Reading a nanobody interface on a S-adenosyl-L-methionine hydroxide adenosyltransferase, one substitution at a time

The surface that this binder covers is a mixed one. Its middle is greasy, built from a strand and a neighbouring helix that offer methionine, leucine and isoleucine side chains. Two prolines form a firm shoulder on one side, and a second strand, rich in charged residues, runs along the other. The target is S-adenosyl-L-methionine hydroxide adenosyltransferase from Planctomycetia, and the sequence shown may be one domain of it. The binder is a nanobody, a single antibody domain that reaches its target mainly through three loops, CDR1, CDR2 and CDR3. Residues are numbered sequentially along each chain, not by an antibody scheme.

Target sequence: MANRIDGQVTAIDSFGNLITDITREMLAGVPTDETVGVYCDEHETRGIFNAYADQPPMTLIALIGAQDCLELAIVEDSAKIMLGVRVGTPVQVKW

Starting nanobody: EVQLVESGGGVVQPGGSLRLSCVASRIGYILENMAWYRQTPGNQRDWLATITLSGRTYYADSVKGRFTVSRDNAKNTVYLQMNSLRPEDTALYYCRDLLRSYWGQGTLVTVSS

Structure prediction before any mutation:
């Protein structure tokens, strides 16, 4: 399927951020702007940031974290608690 | 498909007040972490305020003290109370679902003497 990457949550860090198995290398050539959607259960965020972005509090964001993998985070809160997800939860990137 | 619907915009004099509302078009869609933004032509949308499902609130410095975000969970509705309005508050006002990236179509607020 063109313009789709499937992965899953592999770890949750001490801040409650969701670390995935979708690597920076897998994201090569994928746009990072709002045309890219990142999905986890019924939740969705647009764009992929290289670092913590200046987004409003309580916003779901996607970023490439310190382990060079896609992460899902909630600005100023825990993505694990807010989204209610666990290791193994599917994550999709679509553009 | 879910559509967020803003209402309550209009024309008001400087110093006046307006209350905006945001609802979802789909029955059973629960508004979670919701935010208000505004946009003038040719500019990016500016974040104004956030309210969580539990009722915690956050405000941009530019509107703190003048705008209040609130919700009525029984009606599945989020509000923006705007007081002491100024001409620079003239904009399209949007609500946004912060966990699902849905935007409304916007409601126009015009502040003019």
């Amino acid at each position: 399927m063109a313009n789709r990457i499937d992965g899953q949550v592999t770890a949750i860090d001490s801040f409650g951020n969701l670390i995935t198995d979708i690597t920076r290398e897998m994201l090569a050539g994928v746009p990072t702007d709002e045309t890219v959607g990142v999905y986890c259960d019924e939740h969705e965020t647009r764009g992929i940031f290289n670092a913590y972005a200046d987004q409003p509090p309580m916003t779901l964001i996607a970023l490439i974290g310190a382990q060079d993998c896609l992460e899902l985070a909630i600005v100023e809160d825990s993505a694990k608690i807010m989204l209610g997800v666990r290791v193994g939860t599917p994550v999709q990137v679509k553009w | 498909e879910v559509q967020l619907v803003e209402s309550g915009g209009g024309v008001v004099q400087p110093g006046g007040s307006l209350r905006l509302s945001c609802v979802a078009s789909r029955i059973g869609y629960i508004l979670e972490n919701m935010a208000w933004y505004r946009q003038t032509p040719g500019n990016q949308r500016d974040w104004l305020a956030t309210i969580t499902l539990s009722g915690r609130t956050y405000y941009a410095d530019s509107v703190k003290g003048r705008f209040t975000v609130s919700r009525d969970n029984a009606k599945n509705t989020v509000y923006l109370q705007m007081n002491s309005l100024r001409p620079e508050d003239t904009a399209l006002y949007y609500c946004r679902d912060l966990l699902r990236s849905y935007w409304g179509q916007g409601t126009l607020v015009t502040v003019s003497s």

Every structure and every effect on binding described here is computed by a structure prediction model; none is measured.

On the target, Met58 lies at the heart of the patch, with Pro56 and Pro57 beside it and Thr59 and Leu60 following along the strand. Ile74, Met82 and Leu83 add further greasy surface, while Glu42, His43, Glu44, Thr45 and Arg46 form the polar side. In the starting nanobody, CDR3 lies between these regions: Leu98 packs on the target's Met58 and Thr59, and Leu99 on its His43, Ile74, Met82 and Leu83. The backbones of these two leucines also hydrogen-bond with the backbones of the target's Leu60 and Glu44. From CDR1, the Asn33 side chain hydrogen-bonds to the backbone of Met58. In CDR2, Thr50, Thr52 and Tyr58 gather around Met58, and Arg56 forms a salt bridge with the target's Asp77. The framework residue Trp47 rests on the two prolines.

The first trial combines Y58L in CDR2 with S101D in CDR3. In the parent, here the starting design, Tyr58 packs on the target's Pro57 and Met58, and Ser101 on its Glu44. Together the substitutions are predicted to be strongly damaging, so the parent stays. Leu58 keeps Pro57 but loses Met58, and Asp101 moves over to the target's Arg46. Losing an aromatic ring from the greasy patch may contribute, but the pair cannot be separated.

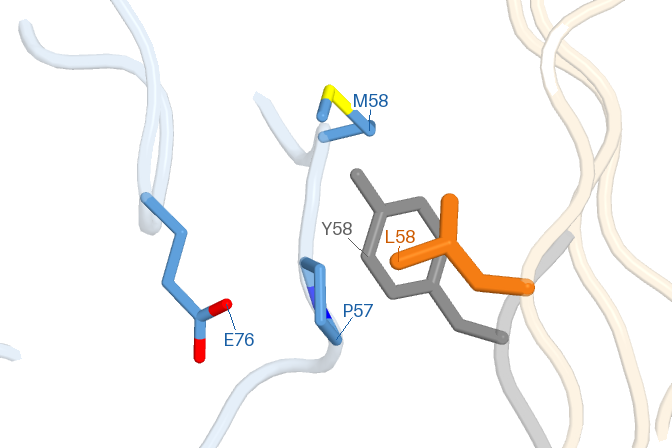
Close-up of Y58L, with the old side chain in gray, the new one in orange and the target's Pro57, Met58 and Glu76 in blue. Dashes in these pictures mark polar contacts in a single prediction; the text goes by what most predictions agree on, which may be fewer bonds.

The next trial is L98T in CDR3, at the leucine that packs on the target's Met58 and Thr59. This substitution is predicted to be damaging, by a plain margin, and the parent is kept. Thr98 still touches Thr59 and keeps the backbone hydrogen bond with Leu60. Its side chain gains a hydrogen bond to the backbone of Met58 but no longer packs on that residue. A likely reason is that threonine is smaller and more polar than leucine, and so fills a greasy site less well.

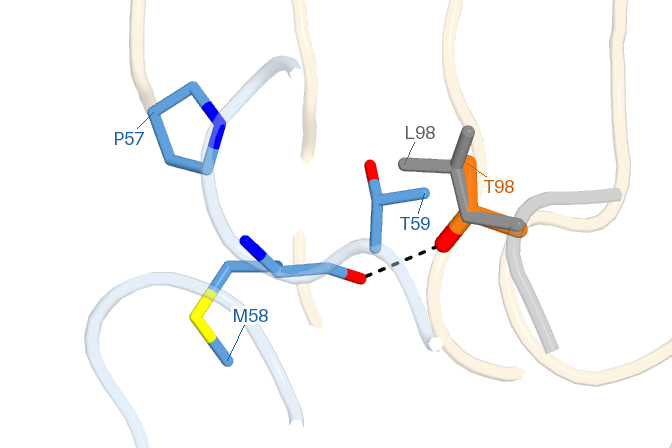
Close-up of L98T beside the target's Pro57, Met58 and Thr59.

The same position is then given an aromatic ring, L98F, against the same parent. Leu98 has the contacts just described, to the target's Met58, Thr59 and Leu60. The prediction is strongly damaging, and the parent does not change. The model does not settle on a position for Phe98, so no new contacts can be read with confidence. The ring may simply be too large for the space leucine occupies.

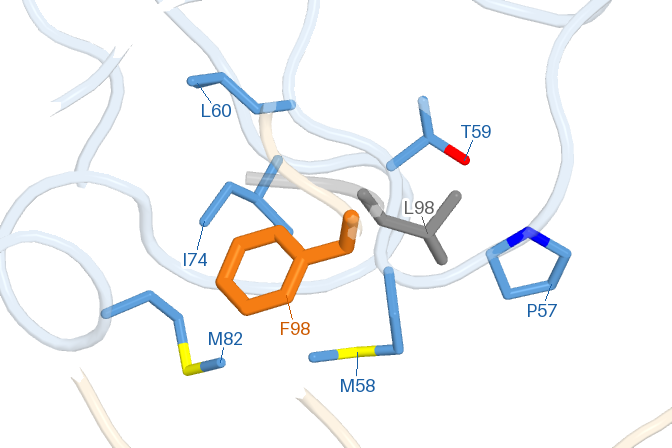
Close-up of L98F with the target's Pro57, Met58, Thr59, Leu60, Ile74 and Met82.

Attention moves to CDR2 with T50Y. In the parent, Thr50 is a small residue packing on the target's Met58. Replacing it with tyrosine is predicted to be strongly damaging, and the parent remains in place. Where Tyr50 would sit is uncertain. Its much greater bulk, close to the centre of the interface, is a plausible cause.

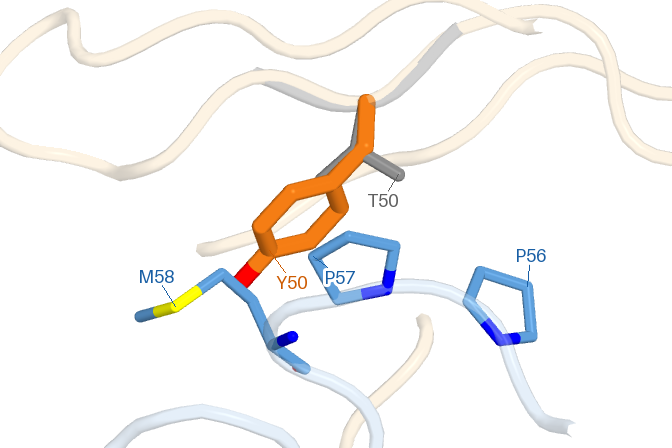
Close-up of T50Y, the variant laid onto the earlier design's pose, with the target's Pro56, Pro57 and Met58.

Another trial pairs N33S in CDR1 with R100L in CDR3. Asn33 packs on the target's Met58 and hydrogen-bonds to its backbone through the side chain; Arg100 packs on the target's His43. The model expects strong damage from the pair, which is not carried forward. Neither new residue has a reliable placement. Leucine cannot supply arginine's positive charge beside an acidic strand, which may matter, though the N33S change could equally be responsible.

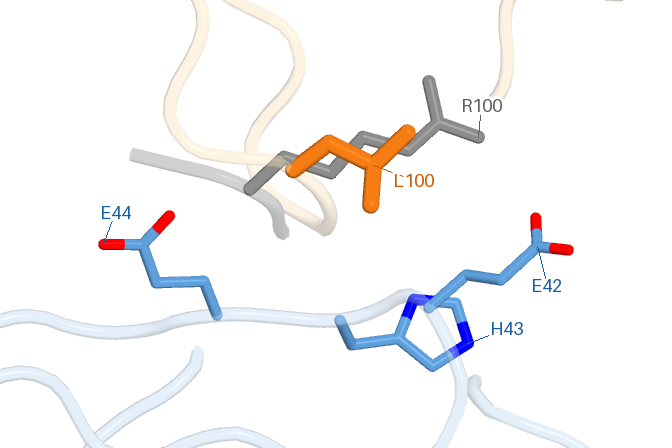
Close-up of R100L with the target's Glu42, His43 and Glu44.

T50K and L98F are now tried together. The parent's Thr50 packs on the target's Met58, while Leu98 covers Met58 and Thr59 and pairs through its backbone with Leu60. The combination is predicted to be strongly damaging, leaving the parent unchanged. Both new side chains are poorly defined in the model. L98F alone has already given a similarly poor prediction, so this trial says little about lysine at position 50.

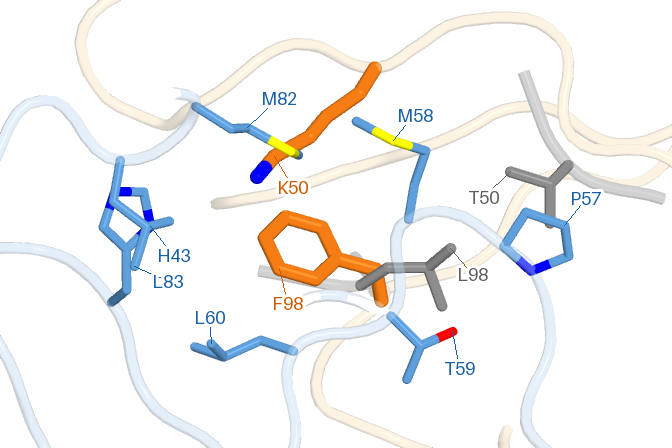
Close-up of L98F and T50K with the target's His43, Pro57, Met58, Thr59, Leu60, Met82 and Leu83.

At the far end of CDR3, S101W replaces a small polar residue with the largest aromatic one. Ser101 packs only on the target's Glu44. The substitution is predicted to be advantageous, and S101W becomes part of the parent. Trp101 spreads over the target's Glu34, Glu44, Thr45 and Arg46, and its backbone hydrogen-bonds with that of Glu44. Nearby, the binder's Arg100 now also packs on Glu42, while Leu99 no longer packs on His43. The likely gain comes from a broad side chain covering surface that serine is too small to reach.

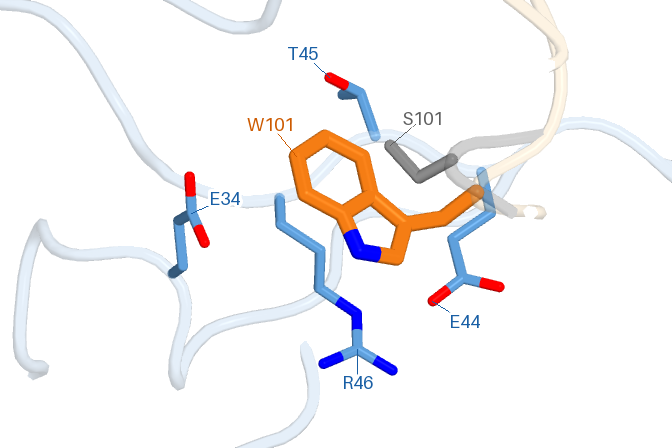
Close-up of S101W with the target's Glu34, Glu44, Thr45 and Arg46.

With Trp101 in place, N33Y and T50R are introduced together. Asn33 still hydrogen-bonds to the backbone of the target's Met58 and packs on it, and Thr50 packs on the same methionine. The pair is predicted to be strongly damaging, so both positions revert to the parent's residues. No dependable contacts can be assigned to Tyr33 or Arg50. Two much larger side chains arriving around one methionine may crowd it, but the trial does not show which matters more.

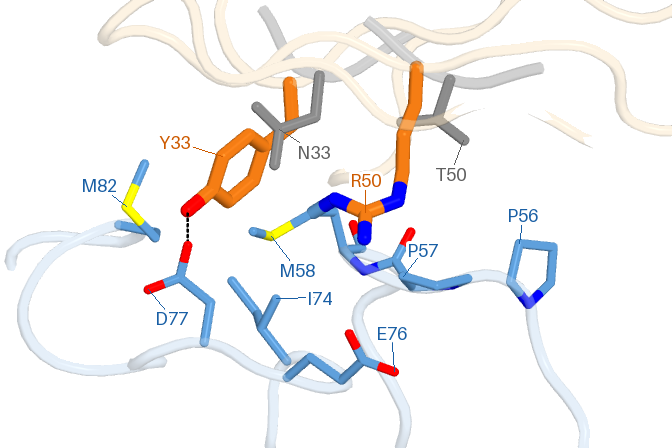
Close-up of N33Y and T50R with the target's Pro56, Pro57, Met58, Ile74, Glu76, Asp77 and Met82.

Y58L returns, this time alongside R100Y. Tyr58 packs on the target's Pro57 and Met58, and Arg100 on its Glu42 and His43. Once more the prediction is strongly damaging, and the parent stands. Tyr100 packs on the same two residues as the arginine did, and the binder's Leu99 regains His43. Leu58, however, again touches only Pro57, and Asn33 loses its hydrogen bond to the Met58 backbone. Weaker hold around Met58 may be part of the cause, with the two substitutions still entangled.

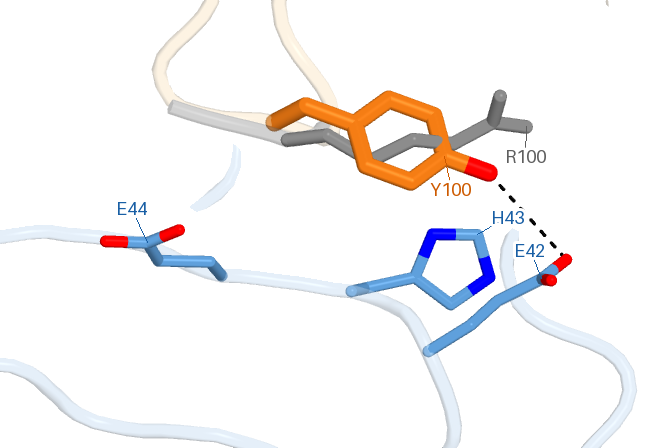
Close-up of R100Y with the target's Glu42, His43 and Glu44.

L98F is tested again, now beside Trp101. Leu98 has kept its packing on the target's Met58 and Thr59 and its backbone link to Leu60. The outcome is predicted to be strongly damaging here too, and the leucine is retained. As before, the phenylalanine has no trustworthy position. Excess size remains a reasonable inference, and the tryptophan does not appear to relieve it.

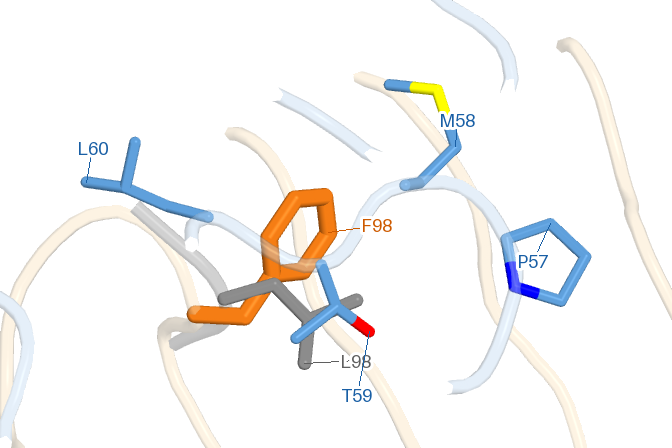
Close-up of L98F with the target's Pro57, Met58, Thr59 and Leu60.

In CDR2, T52I exchanges a small polar residue for a greasy, branched one. Thr52 packs on the target's Met58. This change is predicted to be advantageous, and Ile52 joins Trp101 in the parent. Ile52 packs on the same methionine. Elsewhere the binder's Asn33 stops packing on Met58, though its hydrogen bond stays, and Leu99 gives up Ile74. The contact list therefore does not grow, and the better match between isoleucine and a greasy methionine is the likeliest explanation.

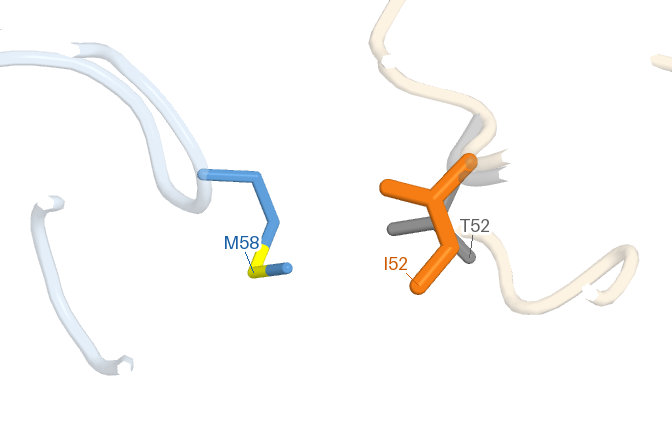
Close-up of T52I with the target's Met58.

With Ile52 now present, L98F is tried once more. Leu98 still packs on the target's Met58 and Thr59 and shares a backbone hydrogen bond with Leu60. The model again predicts strong damage, and the parent is unchanged. This time Phe98 has a readable position, packing on Met58 and Met82, but it loses Thr59 and the backbone bond to Leu60. The binder's Asn33 also loses its hydrogen bond to Met58, and Arg100 its packing on Glu42 and His43. The larger ring finds greasy partners, yet probably displaces the loop around it.

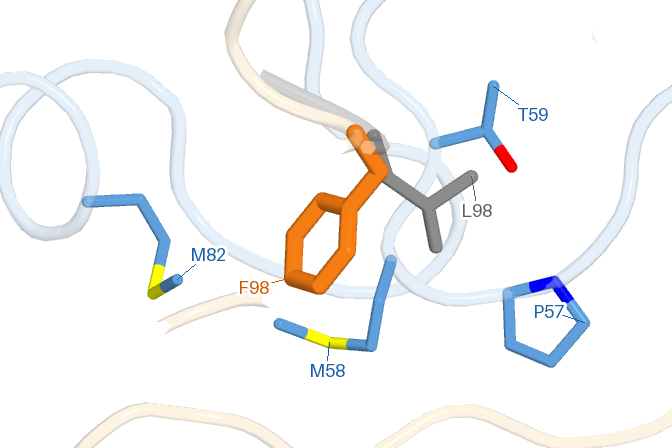
Close-up of L98F with the target's Pro57, Met58, Thr59 and Met82.

The following trial joins E32R in CDR1 with L99I in CDR3. Glu32 has no lasting contact with the target. Leu99 packs on the target's Met82 and Leu83, and its backbone hydrogen-bonds with that of Glu44. Together the substitutions are predicted to be advantageous, and both enter the parent. Arg32 forms a salt bridge with the target's Glu42 and side-chain hydrogen bonds to His43 and to the backbone of Met82. Ile99 packs on His43, Leu60 and Leu83 and keeps its backbone bond. Arg100 gives up a salt bridge with Glu42. Placing a positive charge near an acidic residue is a likely benefit, but the pair does not reveal how much each change contributes.

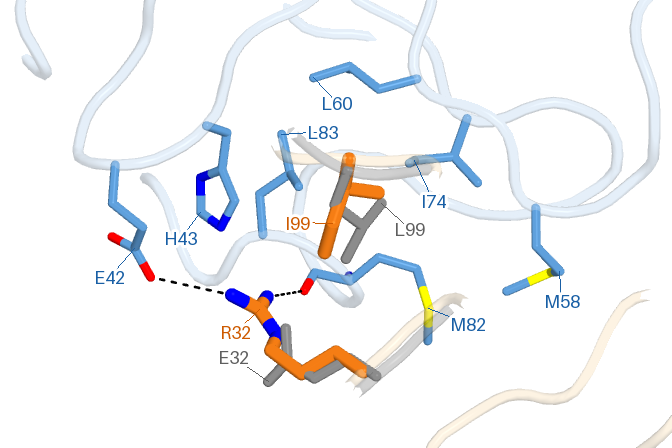
Close-up of L99I and E32R with the target's Glu42, His43, Met58, Leu60, Ile74, Met82 and Leu83.

Position 99 is then enlarged with I99F. Ile99 packs on the target's His43, Leu60 and Leu83 and is tied to Glu44 through its backbone. The substitution is predicted to be strongly damaging, and Ile99 stays. Phe99 actually touches more of the greasy patch, namely Met58, Leu60, Ile74, Met82 and Leu83. In exchange, the binder's Arg32 loses its salt bridge with Glu42 and its bond to Met82, and Asn33 its bond to Met58. The bulkier ring probably disturbs these neighbours.

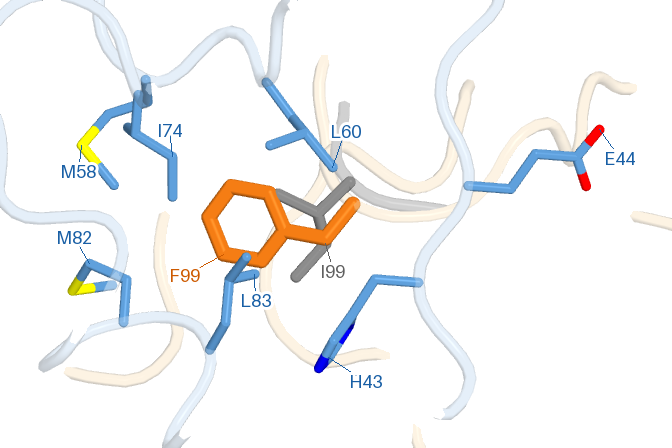
Close-up of I99F with the target's His43, Glu44, Met58, Leu60, Ile74, Met82 and Leu83.

The opposite change, I99V, trims the same side chain slightly. The starting point is again Ile99 against the target's His43, Leu60 and Leu83, with its backbone bond to Glu44. Even this small cut is predicted to be strongly damaging, and the parent holds. Val99 keeps every one of those contacts, and Arg100 even regains a salt bridge with Glu42. The contacts do not explain the size of the drop; valine's slightly smaller bulk is the only obvious clue.

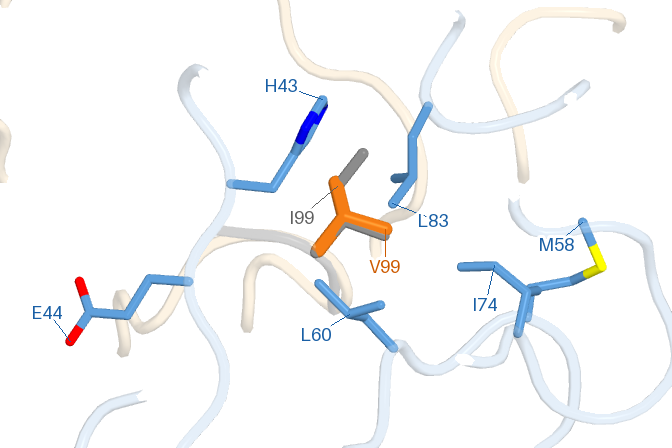
Close-up of I99V with the target's His43, Glu44, Met58, Leu60, Ile74 and Leu83.

T50V and W101E come next as a pair. Thr50 packs on the target's Met58; Trp101 covers Glu34, Glu44, Thr45 and Arg46 and hydrogen-bonds through its backbone with Glu44. The two together are predicted to be damaging, plainly but not extremely, and neither is kept. Val50 packs on Pro56 as well as Met58, whereas Glu101 reaches only Glu44 and Arg46. Some contacts appear elsewhere: the binder's Asn33 packs on Met58, Arg96 hydrogen-bonds to Gln55 and Leu98 packs on Pro56. Trading a broad ring for a negative charge near the target's glutamates may be the cost, though valine's share is unknown.

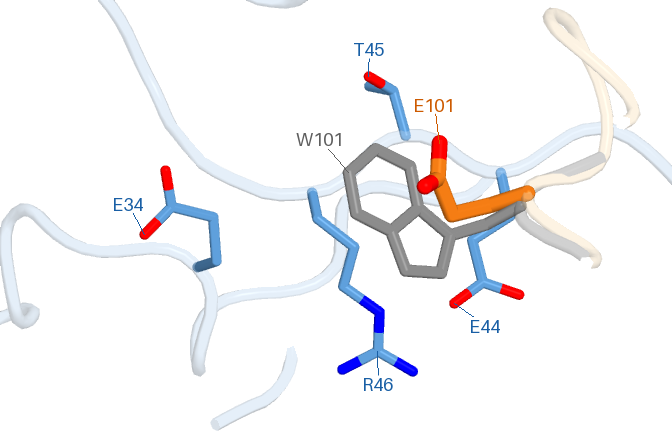
Close-up of W101E with the target's Glu34, Glu44, Thr45 and Arg46.

R96L examines the base of CDR3, where Arg96 makes only marginal contact with the target's Thr59. The prediction is strongly damaging, and the arginine is retained. Leu96 has no clear placement. So slight a contact cannot account for so large an effect, and the cause stays open.

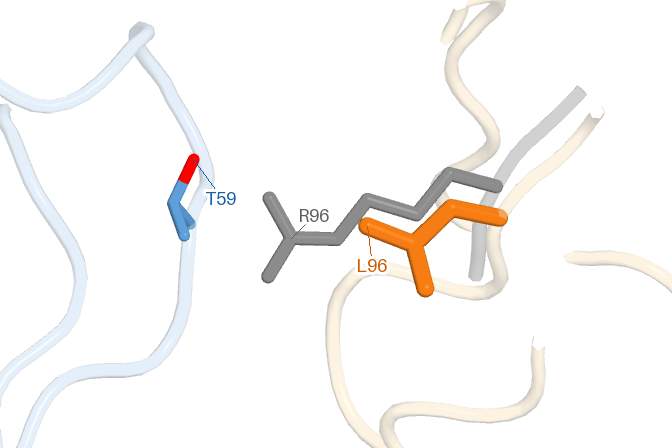
Close-up of R96L with the target's Thr59.

L98T is repeated in the improved parent, where Leu98 still packs on the target's Met58 and Thr59 and bonds through its backbone with Leu60. It is predicted to be damaging, again by a plain margin, and is set aside. Thr98 hydrogen-bonds to the backbone of Met58 through its side chain, packs on Thr59 and keeps the bond to Leu60, while Arg100 gains a salt bridge with Glu42. These polar gains apparently do not repay the lost greasy packing on Met58.

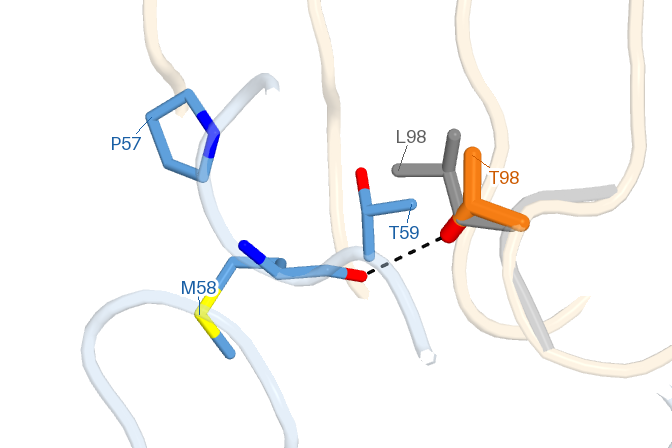
Close-up of L98T with the target's Pro57, Met58 and Thr59.

Finally, R32H tests the CDR1 arginine by itself. Arg32 holds the target's Glu42 by a salt bridge and hydrogen-bonds to His43 and to the backbone of Met82. The switch to histidine is predicted to be damaging, by a plain margin, and Arg32 remains. His32 makes no lasting contact with the target. Histidine is shorter and usually carries little positive charge, which probably explains the loss.

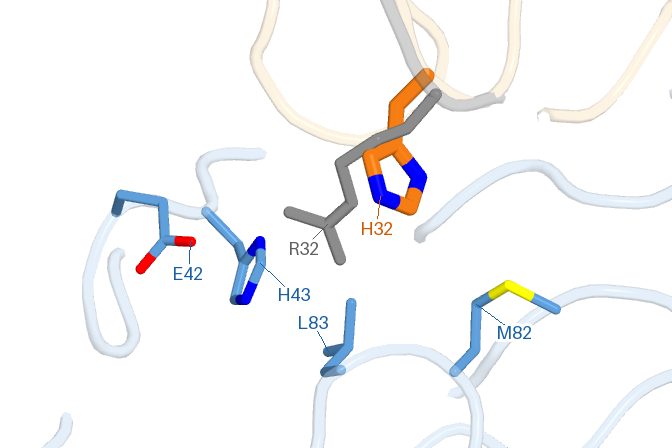
Close-up of R32H with the target's Glu42, His43, Met82 and Leu83.

The best design is therefore the parent that carries S101W, T52I, E32R and L99I, and it is predicted to be far better than the starting nanobody.

Final nanobody: EVQLVESGGGVVQPGGSLRLSCVASRIGYILRNMAWYRQTPGNQRDWLATIILSGRTYYADSVKGRFTVSRDNAKNTVYLQMNSLRPEDTALYYCRDLIRWYWGQGTLVTVSS

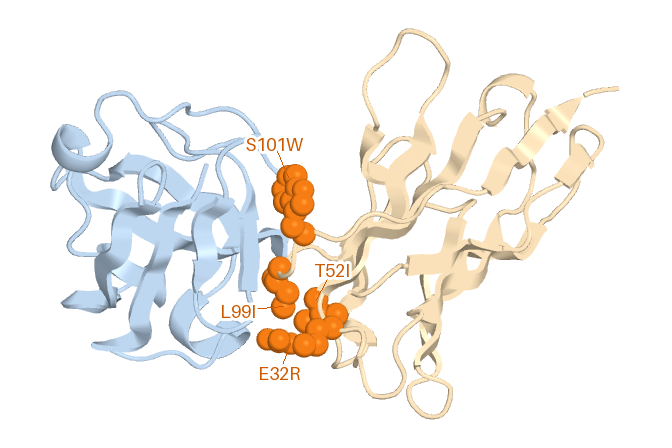
The whole final complex, with the target in pale blue, the binder in pale orange and the side chains that differ from the start as orange spheres.

What does this target want from a binder? The predictions favor a greasy centre of carefully judged size, flanked by a positive charge and a broad aromatic. At the centre, binder position 98 needs leucine: threonine costs packing on the target's Met58, and phenylalanine is rejected in every setting tried. Position 99 favors isoleucine over both the smaller valine and the larger phenylalanine. Its advantage over leucine is less certain, because that change arrived together with E32R. At position 52, isoleucine suits Met58 better than threonine does.

Around this core, arginine at position 32 is favored for its link to the target's Glu42, and histidine is a poor substitute. Tryptophan at position 101 covers the charged strand far more widely than serine. Acidic residues there appear only in damaging pairs, so they are best regarded as doubtful.

Other positions call for restraint. Thr50 should stay small, since tyrosine alone is damaging; lysine, arginine and valine were never tested alone. Keeping Asn33, Tyr58 and Arg100 is the cautious choice, because every change to them came in a damaging pair. Arg96 is also worth keeping, even though its contacts do not show why. Trp47, resting on the target's prolines, was never varied. The broader lesson is that added contacts do not guarantee a better prediction: a side chain must also leave its neighbours' contacts in place.